# Tuning a nanobody against gacQ

The target is gacQ, a Rho GTPase-activating protein from Dictyostelium discoideum. The site examined here spans helices and loops, mixing charged, polar and hydrophobic side chains.

Target sequence, which may be a single domain: GSLPFLFEEELPTILVQTIDYLQLFGLQTPGIFRENGSLASIQSYRSLYDNDKPVNFPPHEAHVVASLLKAYLRELKVPLCTFEHYDMFIACESIADEKVKVELLKKVIAHLPPFNRKVMKYIFSFLQKVVENSNVNKMTPDALSIVFLPTILRPQANTDLEILQFTVEDSKSTKTLMSSILLNYDEIF

Starting nanobody: EVQLVESGGGLVQPGGSLRLSCAASGFNIEDSYAISWVRRAPGKGEELVARIYPYSGRTSYADSVKGRFTISADISKNTAYLQMNSLRVEDTAVYYCARGYDYTYGDSWGYTFDYWGQGTLVTVSS

This is the structural model for those sequences.
């Protein structure tokens, strides 16, 4: 079913479990977050989480677990970056001066609901580790901009087809936002 | 500024071979993206023929070309290749090089392409 708004003070179980797994088994996986895992496996794990069943990931499922994390974030009814702040995030992309861009990003992120900001901080702390291992996993901040940013930033839309269309178009127009946040993590969070 | 330039198309007899090249500029194929060959035959839609992730060397192929076509990449030349052997008349098409990535969204799963080359014509005929 549809995922709820982020209402909890605690990090969601699926978020913690997928990130814990990926820190152990995913950081050295070439193309992590870029390559799809098996759709059947992803849907099976989604069903377990939807029914509050125990989930245990075997050691060689990194692409499946990364896909599951992305699916969780993308399917939130209100994206992590929220609809309200979408235009401000997009506007940050057009700022040529990196210092000014980072200052605005810090302000936009500070205005997110506190729990959303907490989740963003958690996710981006992990994504820094992915980037630190890019010599092996080949996932630079630019690569993450294409495949990960659409899972947390999207405009309000009425259909899944519209959302897919925005994902493709937004990847072309937001190519440096991930880099700016990841490279300036300590200043922004 | 992202550009993909295909070359190597032409006229060939059935059973023959061709090697297509896709020279990329404006991005590094190792660091960022999957490279695909997509073909469009007269009167037919697009068919994803082959795909490579240059950073890992992983590949995939359409059933119609498995065992006959090989996709590869030369990172140092920022170029992908499609070696086409045992060509058949039904392989006649315009072949496009495309950059893209995998996605999963809701019940949708697949591949999307953000930049395309202009295409190179392959004609297989006696």
């Amino acid at each position: 079913g549809s995922l709820p708004f982020l209402f909890e003070e605690e990090l969601p179980t699926i978020l913690v479990q997928t990130i814990d797994y990926l820190q152990l088994f995913g950081l050295q996986t070439p193309g992590i977050f870029r390559e799809n895992g098996s759709l059947a496996s992803i849907q099976s794990y989604r069903s377990l989480y939807d029914n509050d069943k125990p989930v245990n990931f075997p050691p060689h499922e990194a692409h499946v677990v990364a896909s599951l994390l992305k699916a969780y974030l993308r399917e939130l009814k209100v994206p992590l970056c929220t609809f309200e702040h979408y235009d401000m995030f997009i506007a940050c992309e057009s700022i040529a001066d990196e210092k000014v861009k980072v200052e605005l990003l810090k302000k936009v992120i500070a205005h997110l609901p506190p729990f959303n900001r907490k989740v963003m901080k958690y996710i981006f702390s992990f994504l820094q580790k992915v980037v630190e291992n890019s010599n092996v996993n080949k996932m630079t901040p630019d690569a993450l901009s294409i495949v990960f940013l659409p899972t947390i930033l999207r405009p309000q839309a009425n259909t899944d087809l519209e959302i897919l269309q925005f994902t493709v178009e937004d990847s072309k127009s937001t190519k440096t936002l991930m880099s700016s946040i990841l490279l300036n993590y300590d200043e922004i969070f | 500024e992202v550009q993909l330039v295909e070359s190597g198309g032409g006229l060939v007899q059935p059973g023959g071979s061709l090697r297509l090249s896709c020279a990329a500029s404006g991005f590094n194929i190792e660091d960022s993206y999957a490279i695909s060959w997509v073909r469009r035959a007269p009167g037919k839609g697009e068919e994803l023929v082959a795909r490579i992730y240059p950073y890992s060397g992983r590949t995939s192929y359409a059933d119609s070309v498995k065992g006959r076509f090989t996709i590869s990449a030369d990172i140092s030349k920022n170029t992908a290749y499609l070696q086409m052997n045992s060509l058949r008349v039904e392989d006649t098409a315009v072949y496009y090089c495309a950059r893209g990535y995998d996605y999963t969204y809701g019940d949708s799963w697949g591949y999307t392409f953000d930049y395309w080359g202009q295409g190179t014509l392959v004609t297989v005929s006696s």

Structures and outcomes here are computed, not measured, so every binding effect is a prediction. Numbering is sequential along each chain, with no antibody scheme. Each mutant is made from and compared with the current lead, initially the starting nanobody, which has no reliable binding pose.

## Y33L, Y55R, G100E and D102Q

Problem: Y33L in CDR1 and Y55R in CDR2 remove aromatic rings, while G100E and D102Q shift a negative charge along CDR3. The original contacts are unknown. What follows?

Solution: Predicted binding is just as poor, and the starting design stays. Neither pose is dependable enough to explain why.

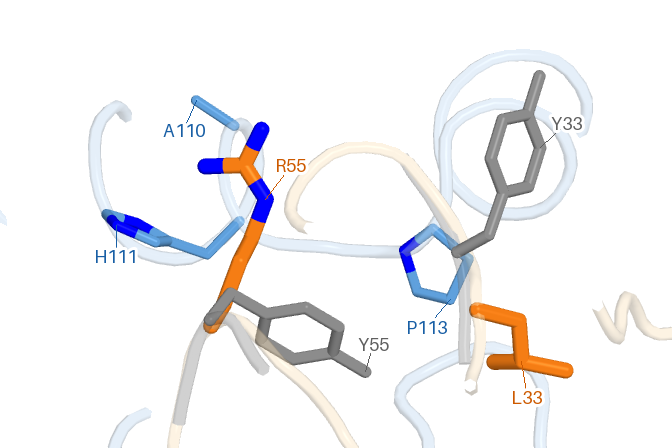
Y55R and Y33L near target A110, H111 and P113, with the old binder overlaid on the new pose (old side chains gray, new orange, target residues blue). Each close-up shows one of several predicted models, with close polar atoms joined by dashes; some don't hold up in repeat predictions, and the text doesn't count them.

## D31S, S32D and R58S

Problem: D31S and S32D move an acid along CDR1, and R58S removes a positive charge from CDR2. None has known partners. Does rearranging charge matter?

Solution: Predicted affinity is equally low and the placement still uncertain. The substitutions are dropped.

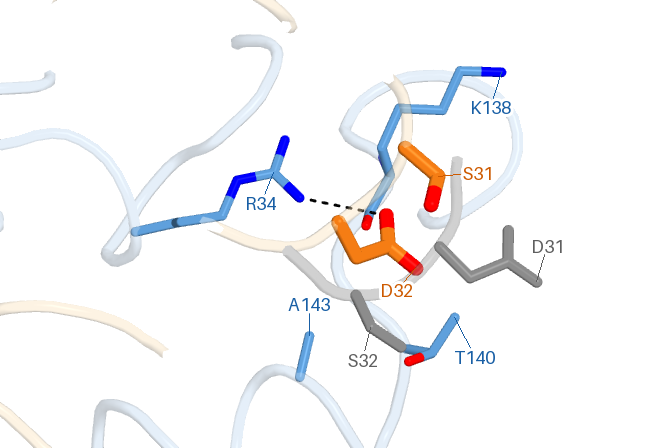
S32D and D31S with target R34, K138, T140 and A143.

## R58Y, D102Y, Y103N and G110L

Problem: R58Y adds a ring to CDR2, while D102Y, Y103N and G110L reshape CDR3, all at positions with undefined contacts. How does this mutant fare?

Solution: It is expected to bind as poorly as the starting design, which remains the current lead. No trustworthy pose emerges.

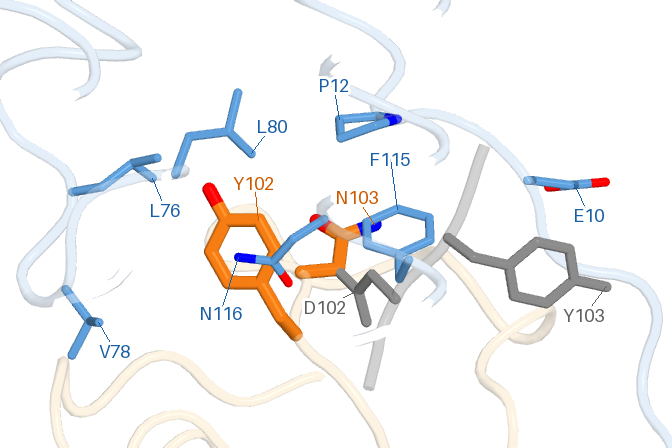
D102Y and Y103N near target E10, L76, V78 and F115, with the old binder overlaid on the new pose.

## R58S, S60Y, T104I, Y111S and T112F

Problem: CDR2 takes R58S and S60Y. In CDR3, T104I and T112F add hydrophobic bulk and Y111S removes a ring. With no established contacts to consult, what would you guess?

Solution: Predicted binding is stronger, and all five substitutions carry forward. The pose remains uncertain, so contacts cannot explain the gain or credit any one change.

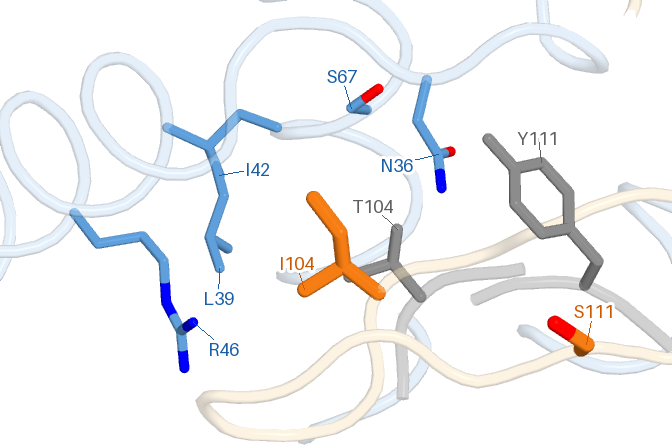
T104I and Y111S with target N36, L39, I42 and R46.

## Y105K

Problem: Y105K replaces a CDR3 tyrosine, its partners still unclear, with a flexible, positive lysine. What does the exchange do?

Solution: Predicted affinity is lower, so Y105 stays. Neither pose is reliable, but the ring may supply useful packing, or the charge may be unwelcome.

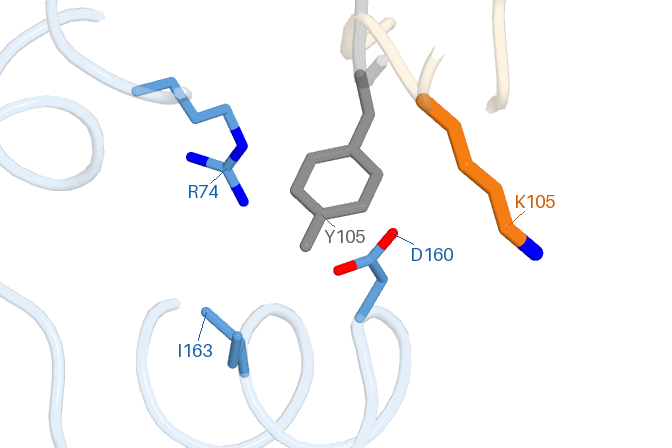
Y105K with target R74, D160 and I163.

## Y103E

Problem: Y103E turns another CDR3 tyrosine without defined contacts into a negative glutamate. How does the prediction respond?

Solution: The mutant is expected to be a slightly stronger binder and becomes the current lead. In a now credible pose, E103 forms salt bridges with target K70 and R74. Matching this basic helical patch probably explains the gain.

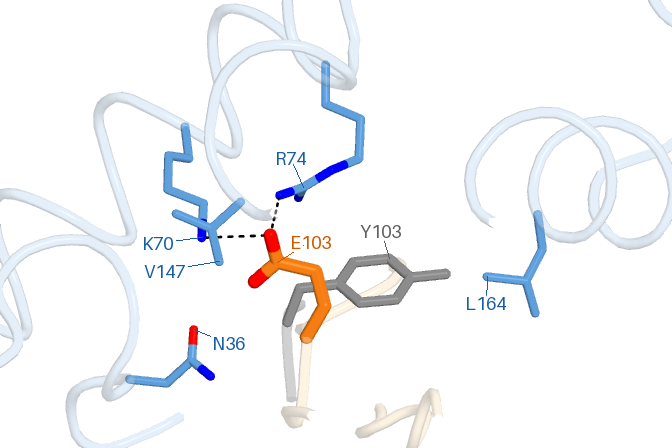
Y103E with target N36, K70 and R74.

## S36H and W109T

Problem: S36H enlarges a CDR1 residue with no lasting target contact. W109T shrinks a CDR3 residue that rests against target N36. What is the net effect?

Solution: Predicted affinity is higher, and both are kept. Neither new residue consistently touches gacQ, so the contacts leave the improvement unexplained.

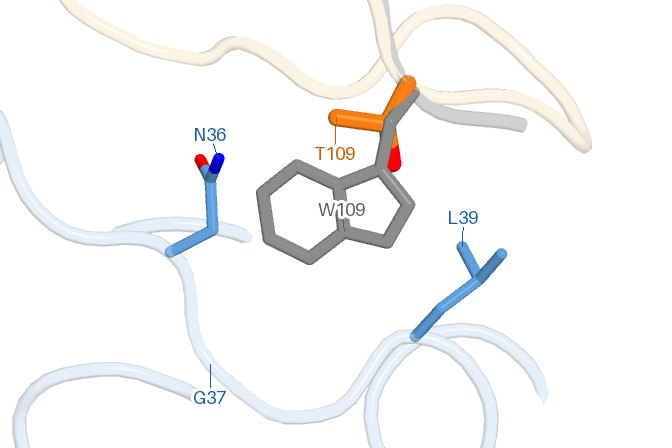
W109T with target N36, G37 and L39.

## Y101W

Problem: In CDR3, Y101 lies against target R34, I146 and V147. What happens when Y101W gives it a larger ring system?

Solution: Predicted binding is about the same, and Y101 remains. Tryptophan meets the same partners, suggesting either aromatic suits this spot. Elsewhere, binder S32 gains contacts with target R34 and binder I104 reaches target I42, while binder Y105 loses target L164.

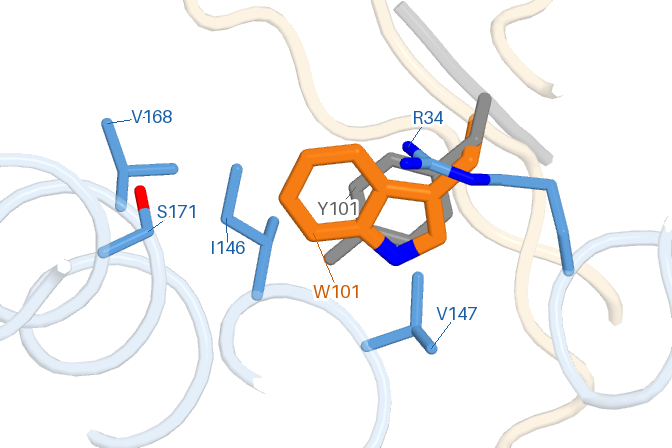
Y101W with target R34, I146 and V147.

## S32Y and Y105W

Problem: Binder S32 touches target K138 and hydrogen-bonds to its backbone, while its own backbone bonds to target R34. Binder Y105 leans on target R74 and L164. How do the bulkier S32Y and Y105W fare?

Solution: The pair is expected to make a weaker binder and is discarded. Y32 keeps the R34 bond but leaves K138, lying against target R34, D142, A143 and I146. W105 adds target I163. Among other shifts, binder Y33 and Y101 lose their packing against R34. Bulk at position 32 may disturb this region, although neither substitution is tested alone.

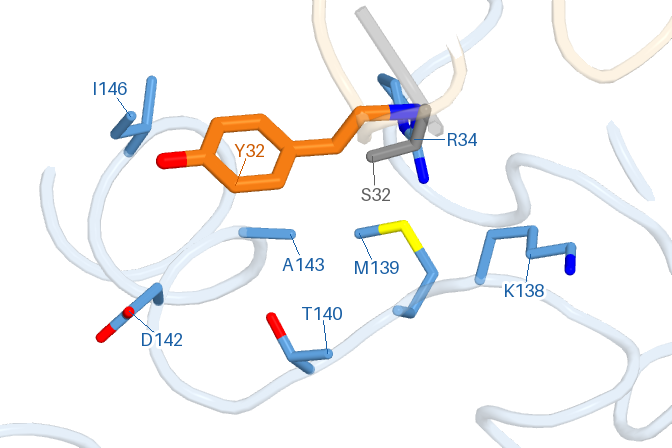
S32Y with target R34, K138, D142, A143 and I146.

## I104L and T109V

Problem: Binder I104 contacts target N36 and L39, and its backbone bonds to target R74. Binder T109 has no regular partner. Do the size-preserving I104L and T109V make a difference?

Solution: Predicted affinity is essentially unchanged, so the current lead stands. L104 retains N36 and R74 but loses L39. Binder Y105 and G106 also lose contacts with target L164 and Q43, respectively, suggesting some tolerance in this loop.

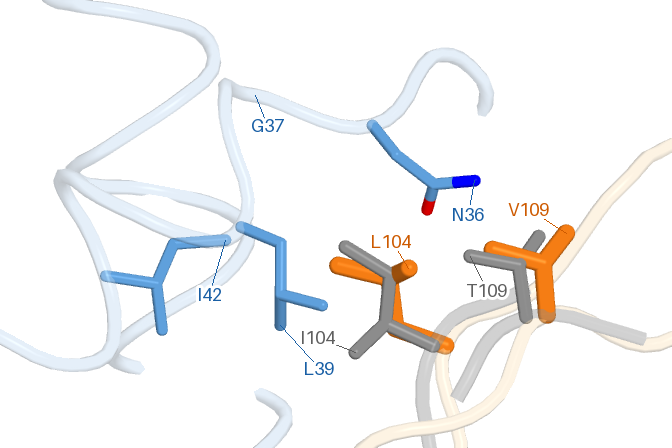
I104L and T109V with target N36, G37, L39 and I42.

## G110Y and F112E

Problem: In CDR3, G110 makes no persistent contact, while F112 sits against target L164 and V168. G110Y adds a ring and F112E trades one for an acid. Where does the balance fall?

Solution: Predicted binding is stronger, and both carry forward. Y110 now rests on L164, while E112 only grazes L164 and V168. The tyrosine may take over coverage of this hydrophobic patch, though its contribution is not isolated.

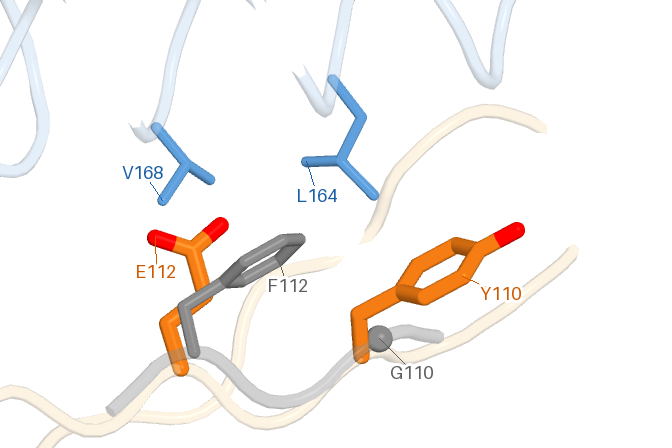
F112E and G110Y with target L164 and V168.

## S32E, E112L and Y115H

Problem: S32E lengthens the serine that engages target R34 and K138. E112L replaces the acid skimming target L164 and V168, and Y115H alters a CDR3 residue without stable contacts. What results?

Solution: Predicted affinity is probably lower, and the mutant is set aside. L112 settles against L164 and V168. E32 keeps the backbone bond to R34 but exchanges K138 for target A143 and I146, and binder Y101 loses R34. The resemblance to S32Y suggests that long side chains fit poorly here.

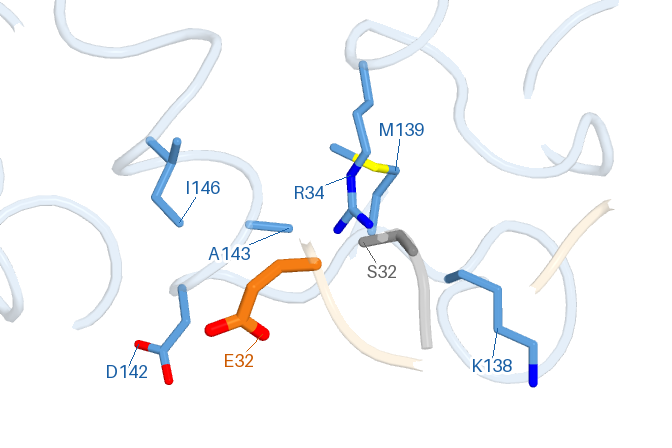
S32E with target R34, K138, A143 and I146.

## T109V, E112L and Y115H

Problem: E112L and Y115H now come with T109V. Of the old residues, only E112 brushes the target, at L164 and V168. How does this combination compare?

Solution: Predicted binding is slightly stronger, making this the current lead. L112 contacts L164, plausibly a better match than an acid, while V109 and H115 lack steady partners. Binder S32 and Y105 gain hydrogen bonds to target R34 and T167, respectively. This points toward S32E as the previous mutant's liability, though T109V also differs.

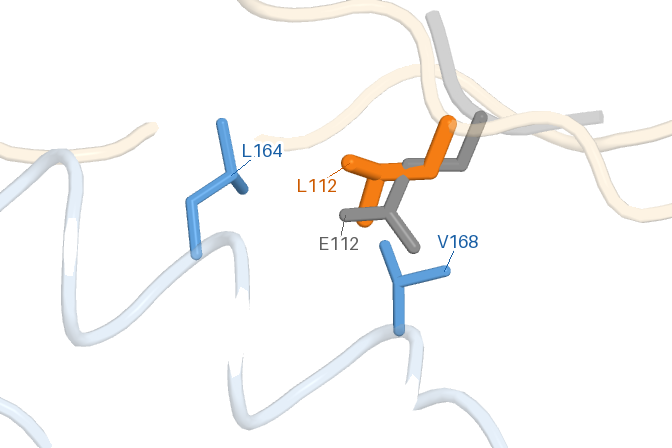
E112L with target L164 and V168.

## I29F, D31S, S32T, V109T and L112I

Problem: CDR1 takes I29F, D31S and S32T, and CDR3 takes V109T and L112I. Binder S32 engages target R34 and K138, binder L112 touches target L164, and the others have no lasting contacts. What is the outcome?

Solution: This mutant is expected to be a stronger binder, and all five are kept. T32 retains the R34 bonds and K138 packing and adds target M139, but loses the bond to K138's backbone. I112 holds L164, T109 grazes target L39, and F29 and S31 find no steady partner. Binder S58 gains a hydrogen bond to target E35, while binder Y101 loses one to the backbone of target I146. Threonine may be compact enough to add packing without crowding, but the credit cannot be divided.

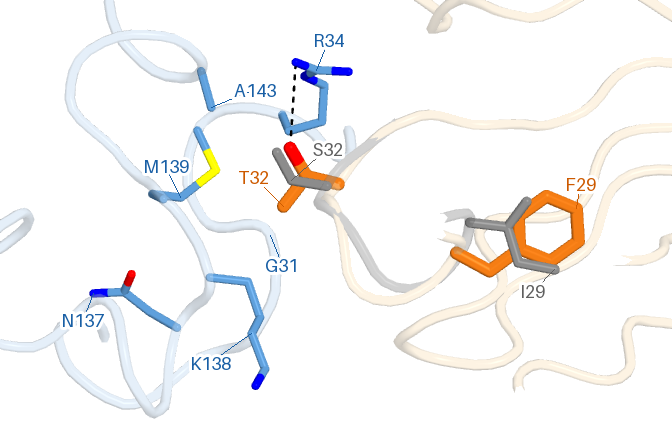
S32T and I29F with target R34, K138 and M139.

## The final design

That last mutant is the best overall, with a confidently modeled interface and far stronger predicted binding than the start. It carries I29F, D31S, S32T, S36H, R58S, S60Y, Y103E, T104I, W109T, G110Y, Y111S and T112I.

Final sequence: EVQLVESGGGLVQPGGSLRLSCAASGFNFESTYAIHWVRRAPGKGEELVARIYPYSGSTYYADSVKGRFTISADISKNTAYLQMNSLRVEDTAVYYCARGYDEIYGDSTYSIFDHWGQGTLVTVSS

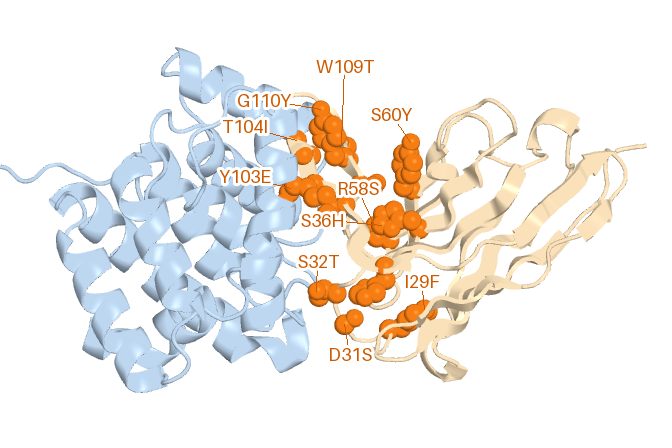
The final complex, with the target pale blue, the binder pale orange and side chains that differ from the start as orange spheres.

## What gacQ wants from a binder

The predictions favor a CDR3 with an acid at 103, facing target K70 and R74, among aromatic and aliphatic neighbors. Tyrosine or tryptophan at 101 covers target R34, I146 and V147, and isoleucine or leucine at 104 meets target N36. Binder Y105, Y110 and I112 gather around target L164, although position 112 also tolerates glutamate alongside Y110.

At the target's loops, the models favor a small hydroxyl side chain at binder position 32, beside target R34 and K138. In CDR2, Y53 lies against target R34 and E35, while Y55, S56 and S58 hydrogen-bond to E35.

The predictions argue against lysine at binder position 105 and, less certainly, against long side chains at 32, which appear only alongside other substitutions.